Q: Which surface does this 66-residue minibinder cover on its target, a bacterial cupin type-2 domain-containing protein?

The target sequence is: MSGGARARGRRATIAGALERLSGQGGERFAKVLGHGSAEVEVYAPRGHDPQEPHTRDELYFVVSGSGRFVNGPDRHPFGPGDALFAPAGVEHRFEDFTDDLVVWVVFCGPEGGGDPKKDA

The starting binder is: QNFVINFIARQIKLLLKGKFKVPGEDKNGKPAYVTLDPKIFSKEELKALKELAEAWESGEFDNYLQ

A: It covers a largely hydrophobic stretch of the target's strands, including Leu33, Val40, Leu59, Phe61, Ala83, Phe85 and Trp104, using two helices, two strands and several loops. All structures and outcomes here are computed, and none rests on a binding measurement.

Q: With the starting binder as the current lead, what does its Leu65Met mutation do?

A: It is predicted to be neutral. Near the binder's C-terminus, leucine rests against target Leu33 and Glu39, whereas the flexible methionine meets Ala12, Gly16, Ala17 and Val32. Binder Phe7 also loses contact with target Gly81. One set of contacts seems to substitute for another.

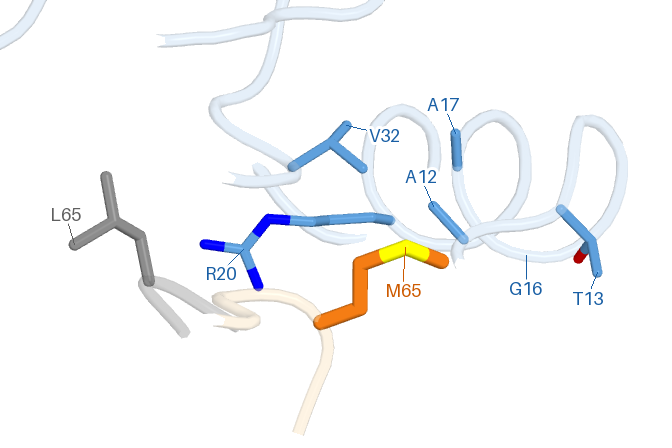
Leu65Met, with the old binder overlaid on the new pose, shows the old side chain in gray, the new in orange and target residues including Ala12, Gly16, Ala17 and Val32 in blue. Throughout, dashed lines are the polar contacts of just the one model drawn; the discussion ignores those that don't recur across predictions.

Q: What about Asp62Glu, in the same loop?

A: This variant scores about level with the current lead. Aspartate touches target His35 and hydrogen-bonds with His35 and Gly36. Glutamate keeps the charge but instead pairs backbone to backbone with target Gly34. Binder Glu60 gains a backbone hydrogen bond to target His35, perhaps compensating, while binder Phe7 leaves target Gly81.

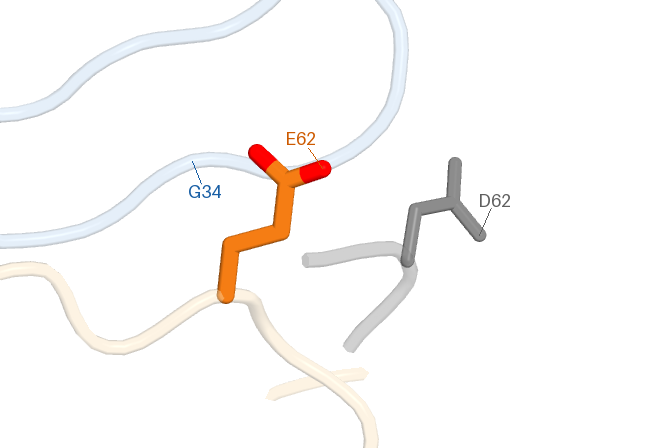
Asp62Glu is shown beside target Gly34, with the old binder overlaid on the new pose.

Q: How does Leu36Ile fare?

A: Predicted binding is essentially unchanged. This loop leucine only grazes target Leu59, and isoleucine has no lasting contact, so there is apparently little to lose. New contacts elsewhere, including a salt bridge from binder Asp62 to target Arg6, bring no net benefit.

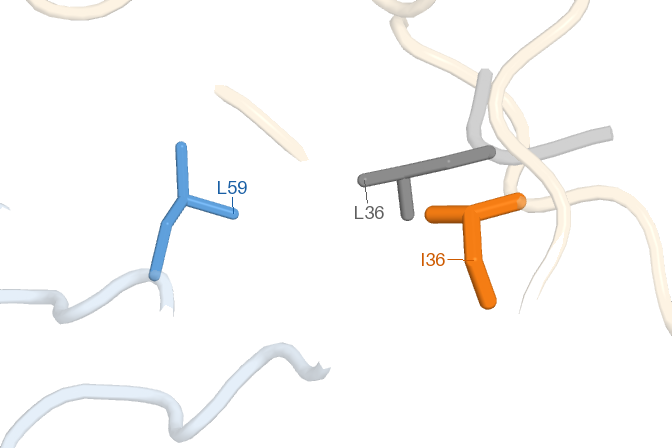
Leu36Ile is shown near target Leu59.

Q: And Tyr64Phe, which removes a hydroxyl group?

A: The mutation is predicted to be neutral. The loop tyrosine skims the target, while phenylalanine lies against target Lys31, Val32 and Leu33, its backbone hydrogen-bonding to Arg20 and Val32. These closer contacts leave the lack of improvement unexplained.

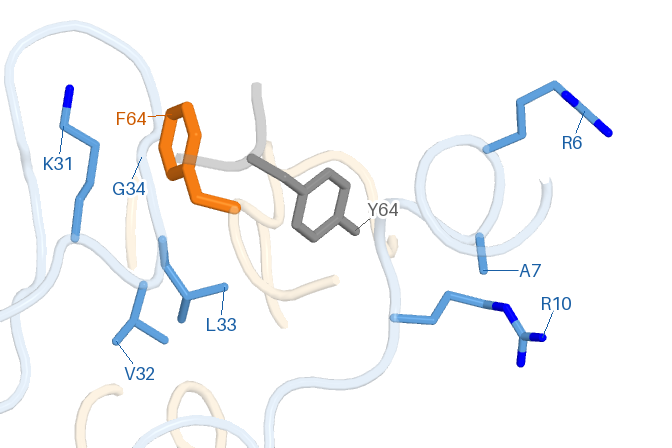
Tyr64Phe is shown with target residues including Lys31, Val32 and Leu33.

Q: What happens with Trp56Leu in the second helix?

A: It scores about the same as the current lead. Tryptophan contacts target Val40, the smaller leucine contacts target Leu33, and binder Phe7 loses target Gly81. The large aromatic ring appears dispensable.

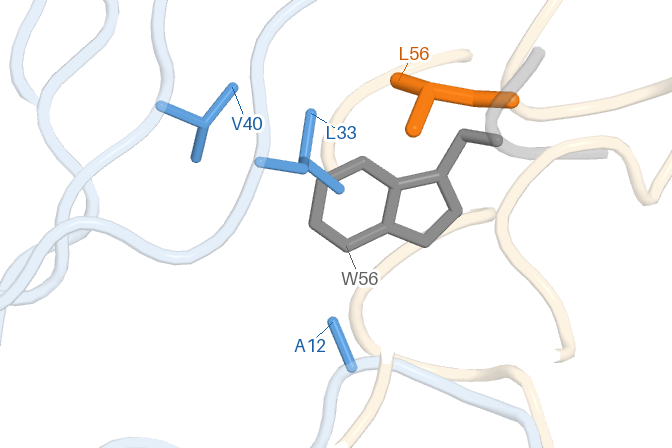
Trp56Leu is shown with target Ala12, Leu33 and Val40.

Q: And Leu52Lys, a turn away?

A: It is predicted to impair binding severely. Leucine sits against target Ala38 and Val40, both nonpolar, and burying a charge there is probably costly. That remains an inference, because the lysine variant cannot be placed reliably on the target.

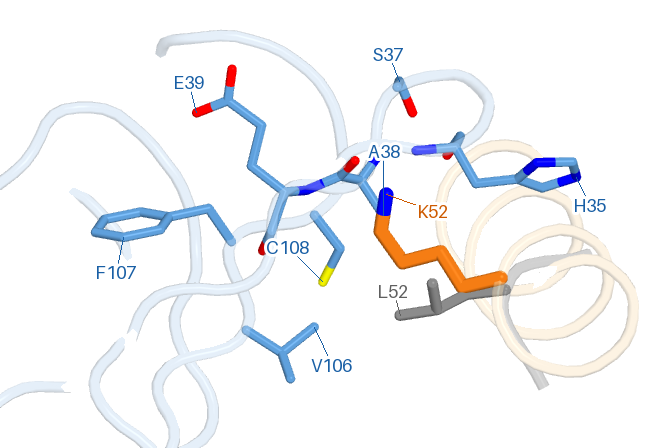
Leu52Lys is overlaid on the earlier design's pose, near target His35, Ala38, Val106 and Cys108.

Q: What does Trp56Ile+Asp62Ile do?

A: The pair is predicted to boost binding, and this variant becomes the current lead. Binder position 56 shifts from target Val40 to Leu33, a suitable partner for an aliphatic side chain. Position 62 exchanges its hydrogen bonds with target His35 and Gly36 for a backbone bond with Gly34. Binder Phe7 and Ser42 lose target Gly81 and Gly114, respectively.

Neither mutation can take the credit alone. The neutral Trp56Leu and Asp62Glu variants show similar shifts, so contacts do not fully explain the gain.

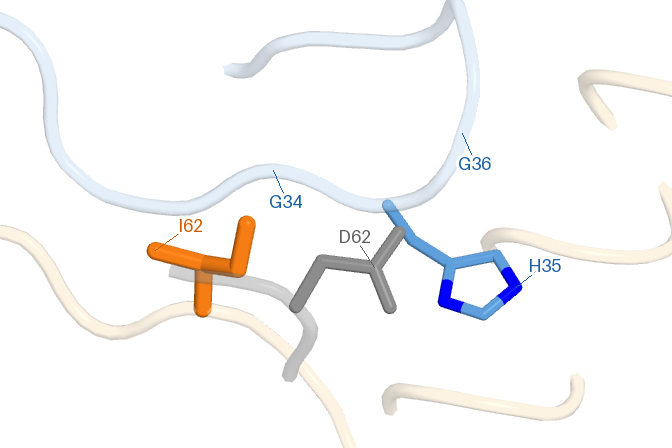
Asp62Ile is shown with target Gly34, His35 and Gly36.

Q: On that background, how does Phe20Leu compare?

A: It scores above the current lead and is carried forward. In this background the loop phenylalanine touches target Leu59, Phe61 and Ala83, while leucine keeps only Ala83. A smaller hydrophobic side chain may fit more comfortably, though the contacts show no clear reason.

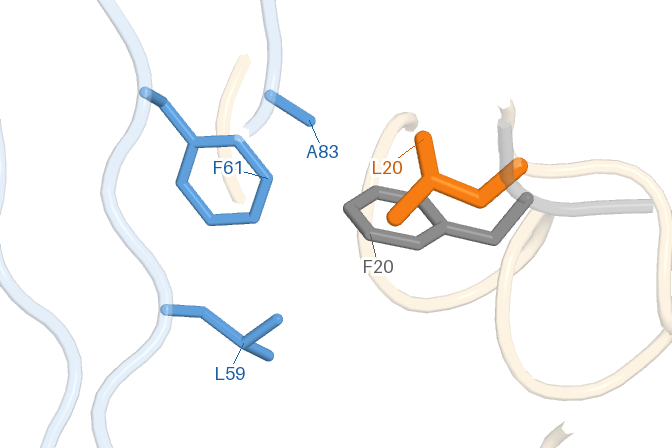
Phe20Leu is shown with target Leu59, Phe61 and Ala83.

Q: What about Asn6Asp in the first helix?

A: It is predicted to be neutral. Neither residue holds a contact with the target, which probably explains why the added charge is tolerated. Binder Glu45 picks up target Gly109 without evident benefit.

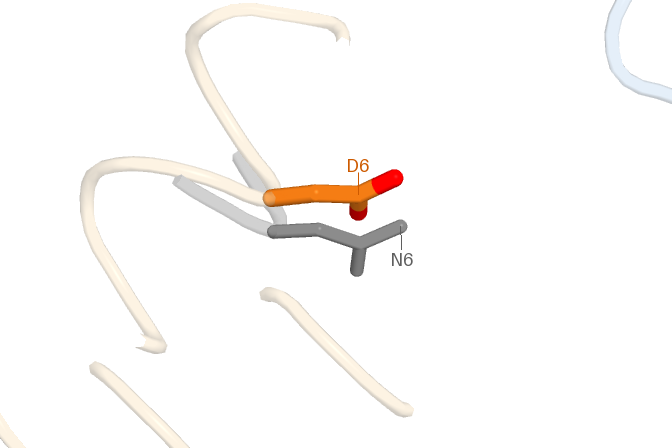
Asn6Asp is shown with no target residue close enough to draw.

Q: How does Leu52Arg fare?

A: It scores far below the current lead. Leucine contacts target Ala38 here, while the arginine variant has no trustworthy modelled arrangement. As with lysine, a long, charged side chain seems ill suited to this nonpolar spot.

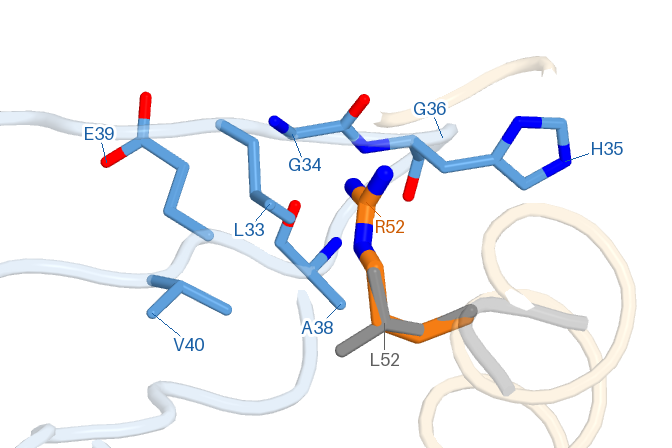
Leu52Arg is overlaid on the earlier design's pose, near target His35, Ala38, Glu39 and Val40.

Q: And Leu36Phe?

A: Predicted binding stays about the same. In the current lead, leucine leans on target Phe85, and phenylalanine does likewise. Binder Phe41 gains contacts with target Asp57, Leu59 and Cys108, but the larger ring offers no overall advantage.

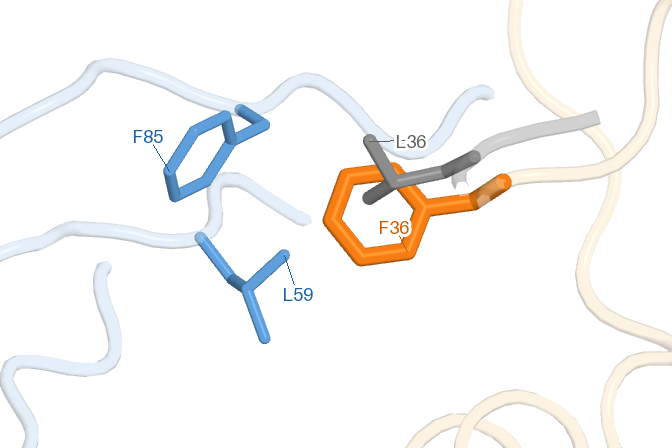
Leu36Phe is shown with target Leu59 and Phe85.

Q: What does Phe7Leu do in the first helix?

A: This mutation is predicted to be neutral. The ring only brushes target Phe61, Gly81 and Trp104 in the current lead, and leucine makes no persistent contact. Those glancing interactions apparently contribute little.

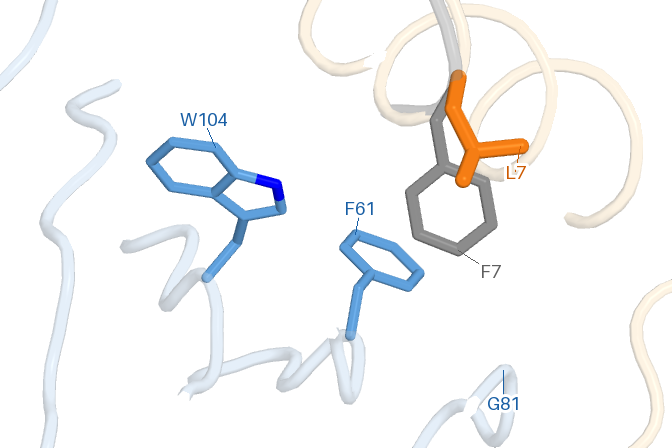
Phe7Leu is shown with target Phe61, Gly81 and Trp104.

Q: What about Glu25Tyr in the first strand?

A: It scores level with the current lead. Glutamate has no stable partner on the target, whereas tyrosine reaches target Asp74 and His76. Laying a ring against these polar residues seems to add little.

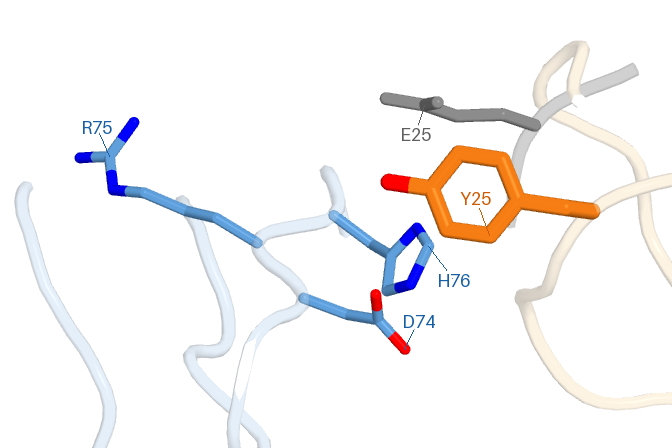
Glu25Tyr is shown with target Asp74, Arg75 and His76.

Q: And Val4Gly, in the N-terminal loop?

A: It is predicted to improve binding and joins the current lead. Valine presses against target Trp104, while glycine hardly reaches Ile14 and Trp104. However, neighbouring binder Phe3 gains contacts with target Val63, Pro80 and Gly81. Removing the branched side chain may give the loop enough room or flexibility to seat that ring.

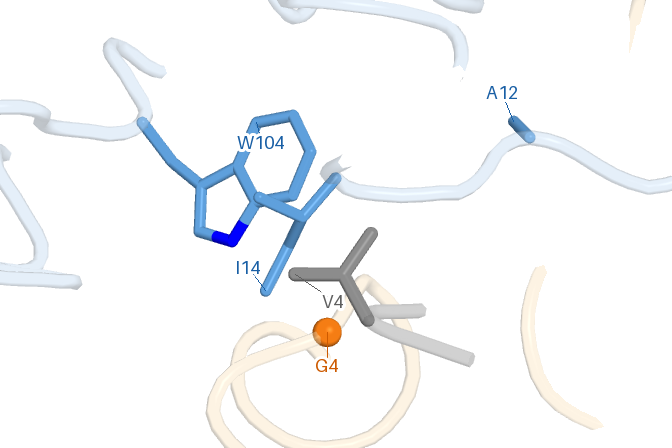
Val4Gly is shown with target Ala12, Ile14 and Trp104.

Q: How does Leu52His compare?

A: It is predicted to diminish binding. Histidine keeps leucine's contacts with target Ala38 and Val40 and adds Glu39, while binder Pro23 and Pro31 gain target Asp82 and Pro77, respectively. Its polar ring probably matches the nonpolar site less well. Being mostly uncharged may explain why it costs less than lysine or arginine, although the backgrounds differ.

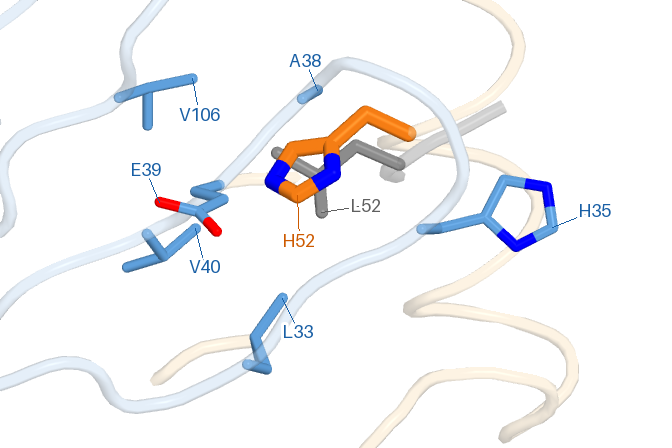
Leu52His is shown with target residues including Ala38, Glu39 and Val40.

Q: What happens with Phe3Leu?

A: The predicted effect is neutral. Leucine gives up this loop position's contacts with target Pro80 and Gly81 but keeps Val63 and the backbone hydrogen bond to Trp104. The retained interactions may be the ones that matter.

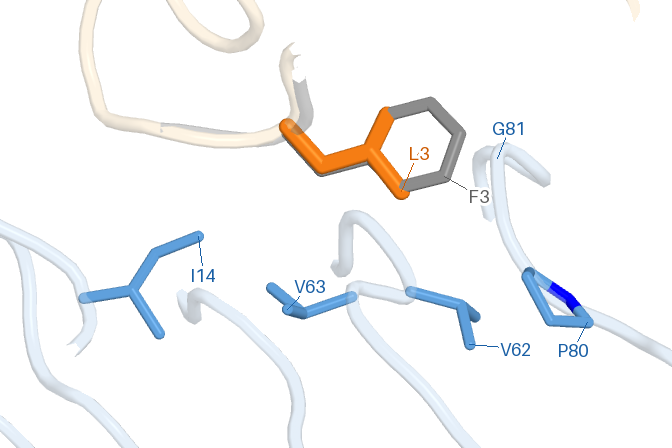
Phe3Leu is shown with target residues including Val63, Pro80 and Gly81.

Q: And Val22Ala, in the first strand?

A: It scores on a par with the current lead. Valine sits against target Ala83, which the shorter alanine scarcely reaches. Binder Pro23 gains contact with target Asp82, possibly offsetting the loss.

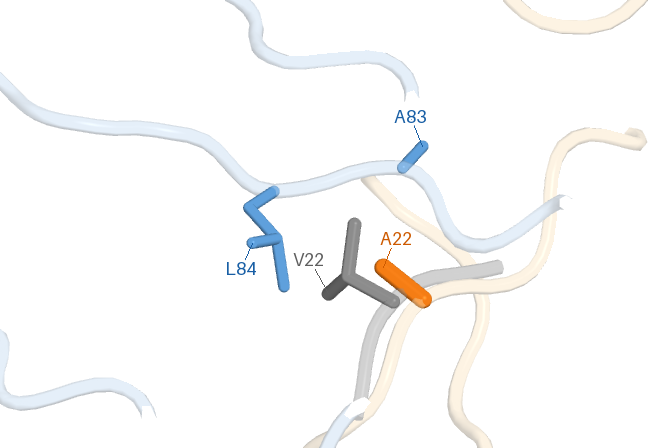
Val22Ala is shown with target Ala83 and Leu84.

Q: Which design ranks highest overall?

A: The Val4Gly+Phe20Leu+Trp56Ile+Asp62Ile variant does. It scores far above the starting binder, and its interface is predicted with confidence.

Its sequence is: QNFGINFIARQIKLLLKGKLKVPGEDKNGKPAYVTLDPKIFSKEELKALKELAEAIESGEFINYLQ

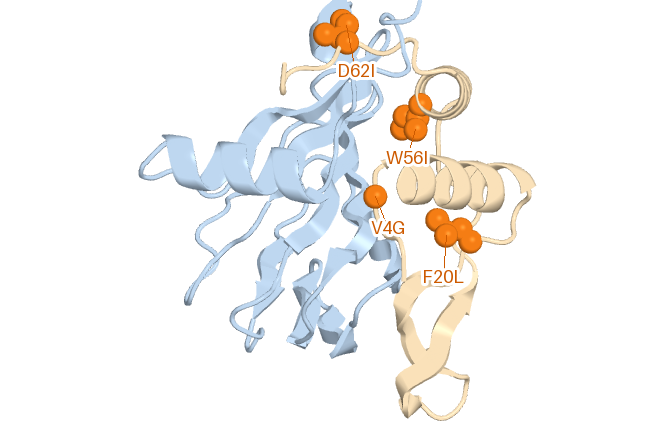
The final complex shows the target in pale blue and the binder in pale orange, with side chains that differ from the start as orange spheres.

Q: What does this target want from a binder?

A: The predictions favor nonpolar side chains against its hydrophobic strands. The clearest case is binder Leu52, on target Ala38 and Val40. In the model, binder Ile8 also covers target Val40, Phe61 and Trp104, and binder Leu49 covers target Leu59 and Cys108, though no variant tests either position. Backbone hydrogen bonds tie binder positions 3, 62 and 64 to target Trp104, Gly34 and Val32, respectively.

Within the binder, the predictions favor leucine over phenylalanine at 20, isoleucines at 56 and 62 as a pair, and glycine at 4 beside phenylalanine or leucine at 3. Positions 6, 7, 22, 25, 36, 64 and 65 tolerate the substitutions examined. Extra bulk or extra contacts alone do not reliably improve predicted binding, and the main thing to avoid is a charged or polar side chain at binder position 52.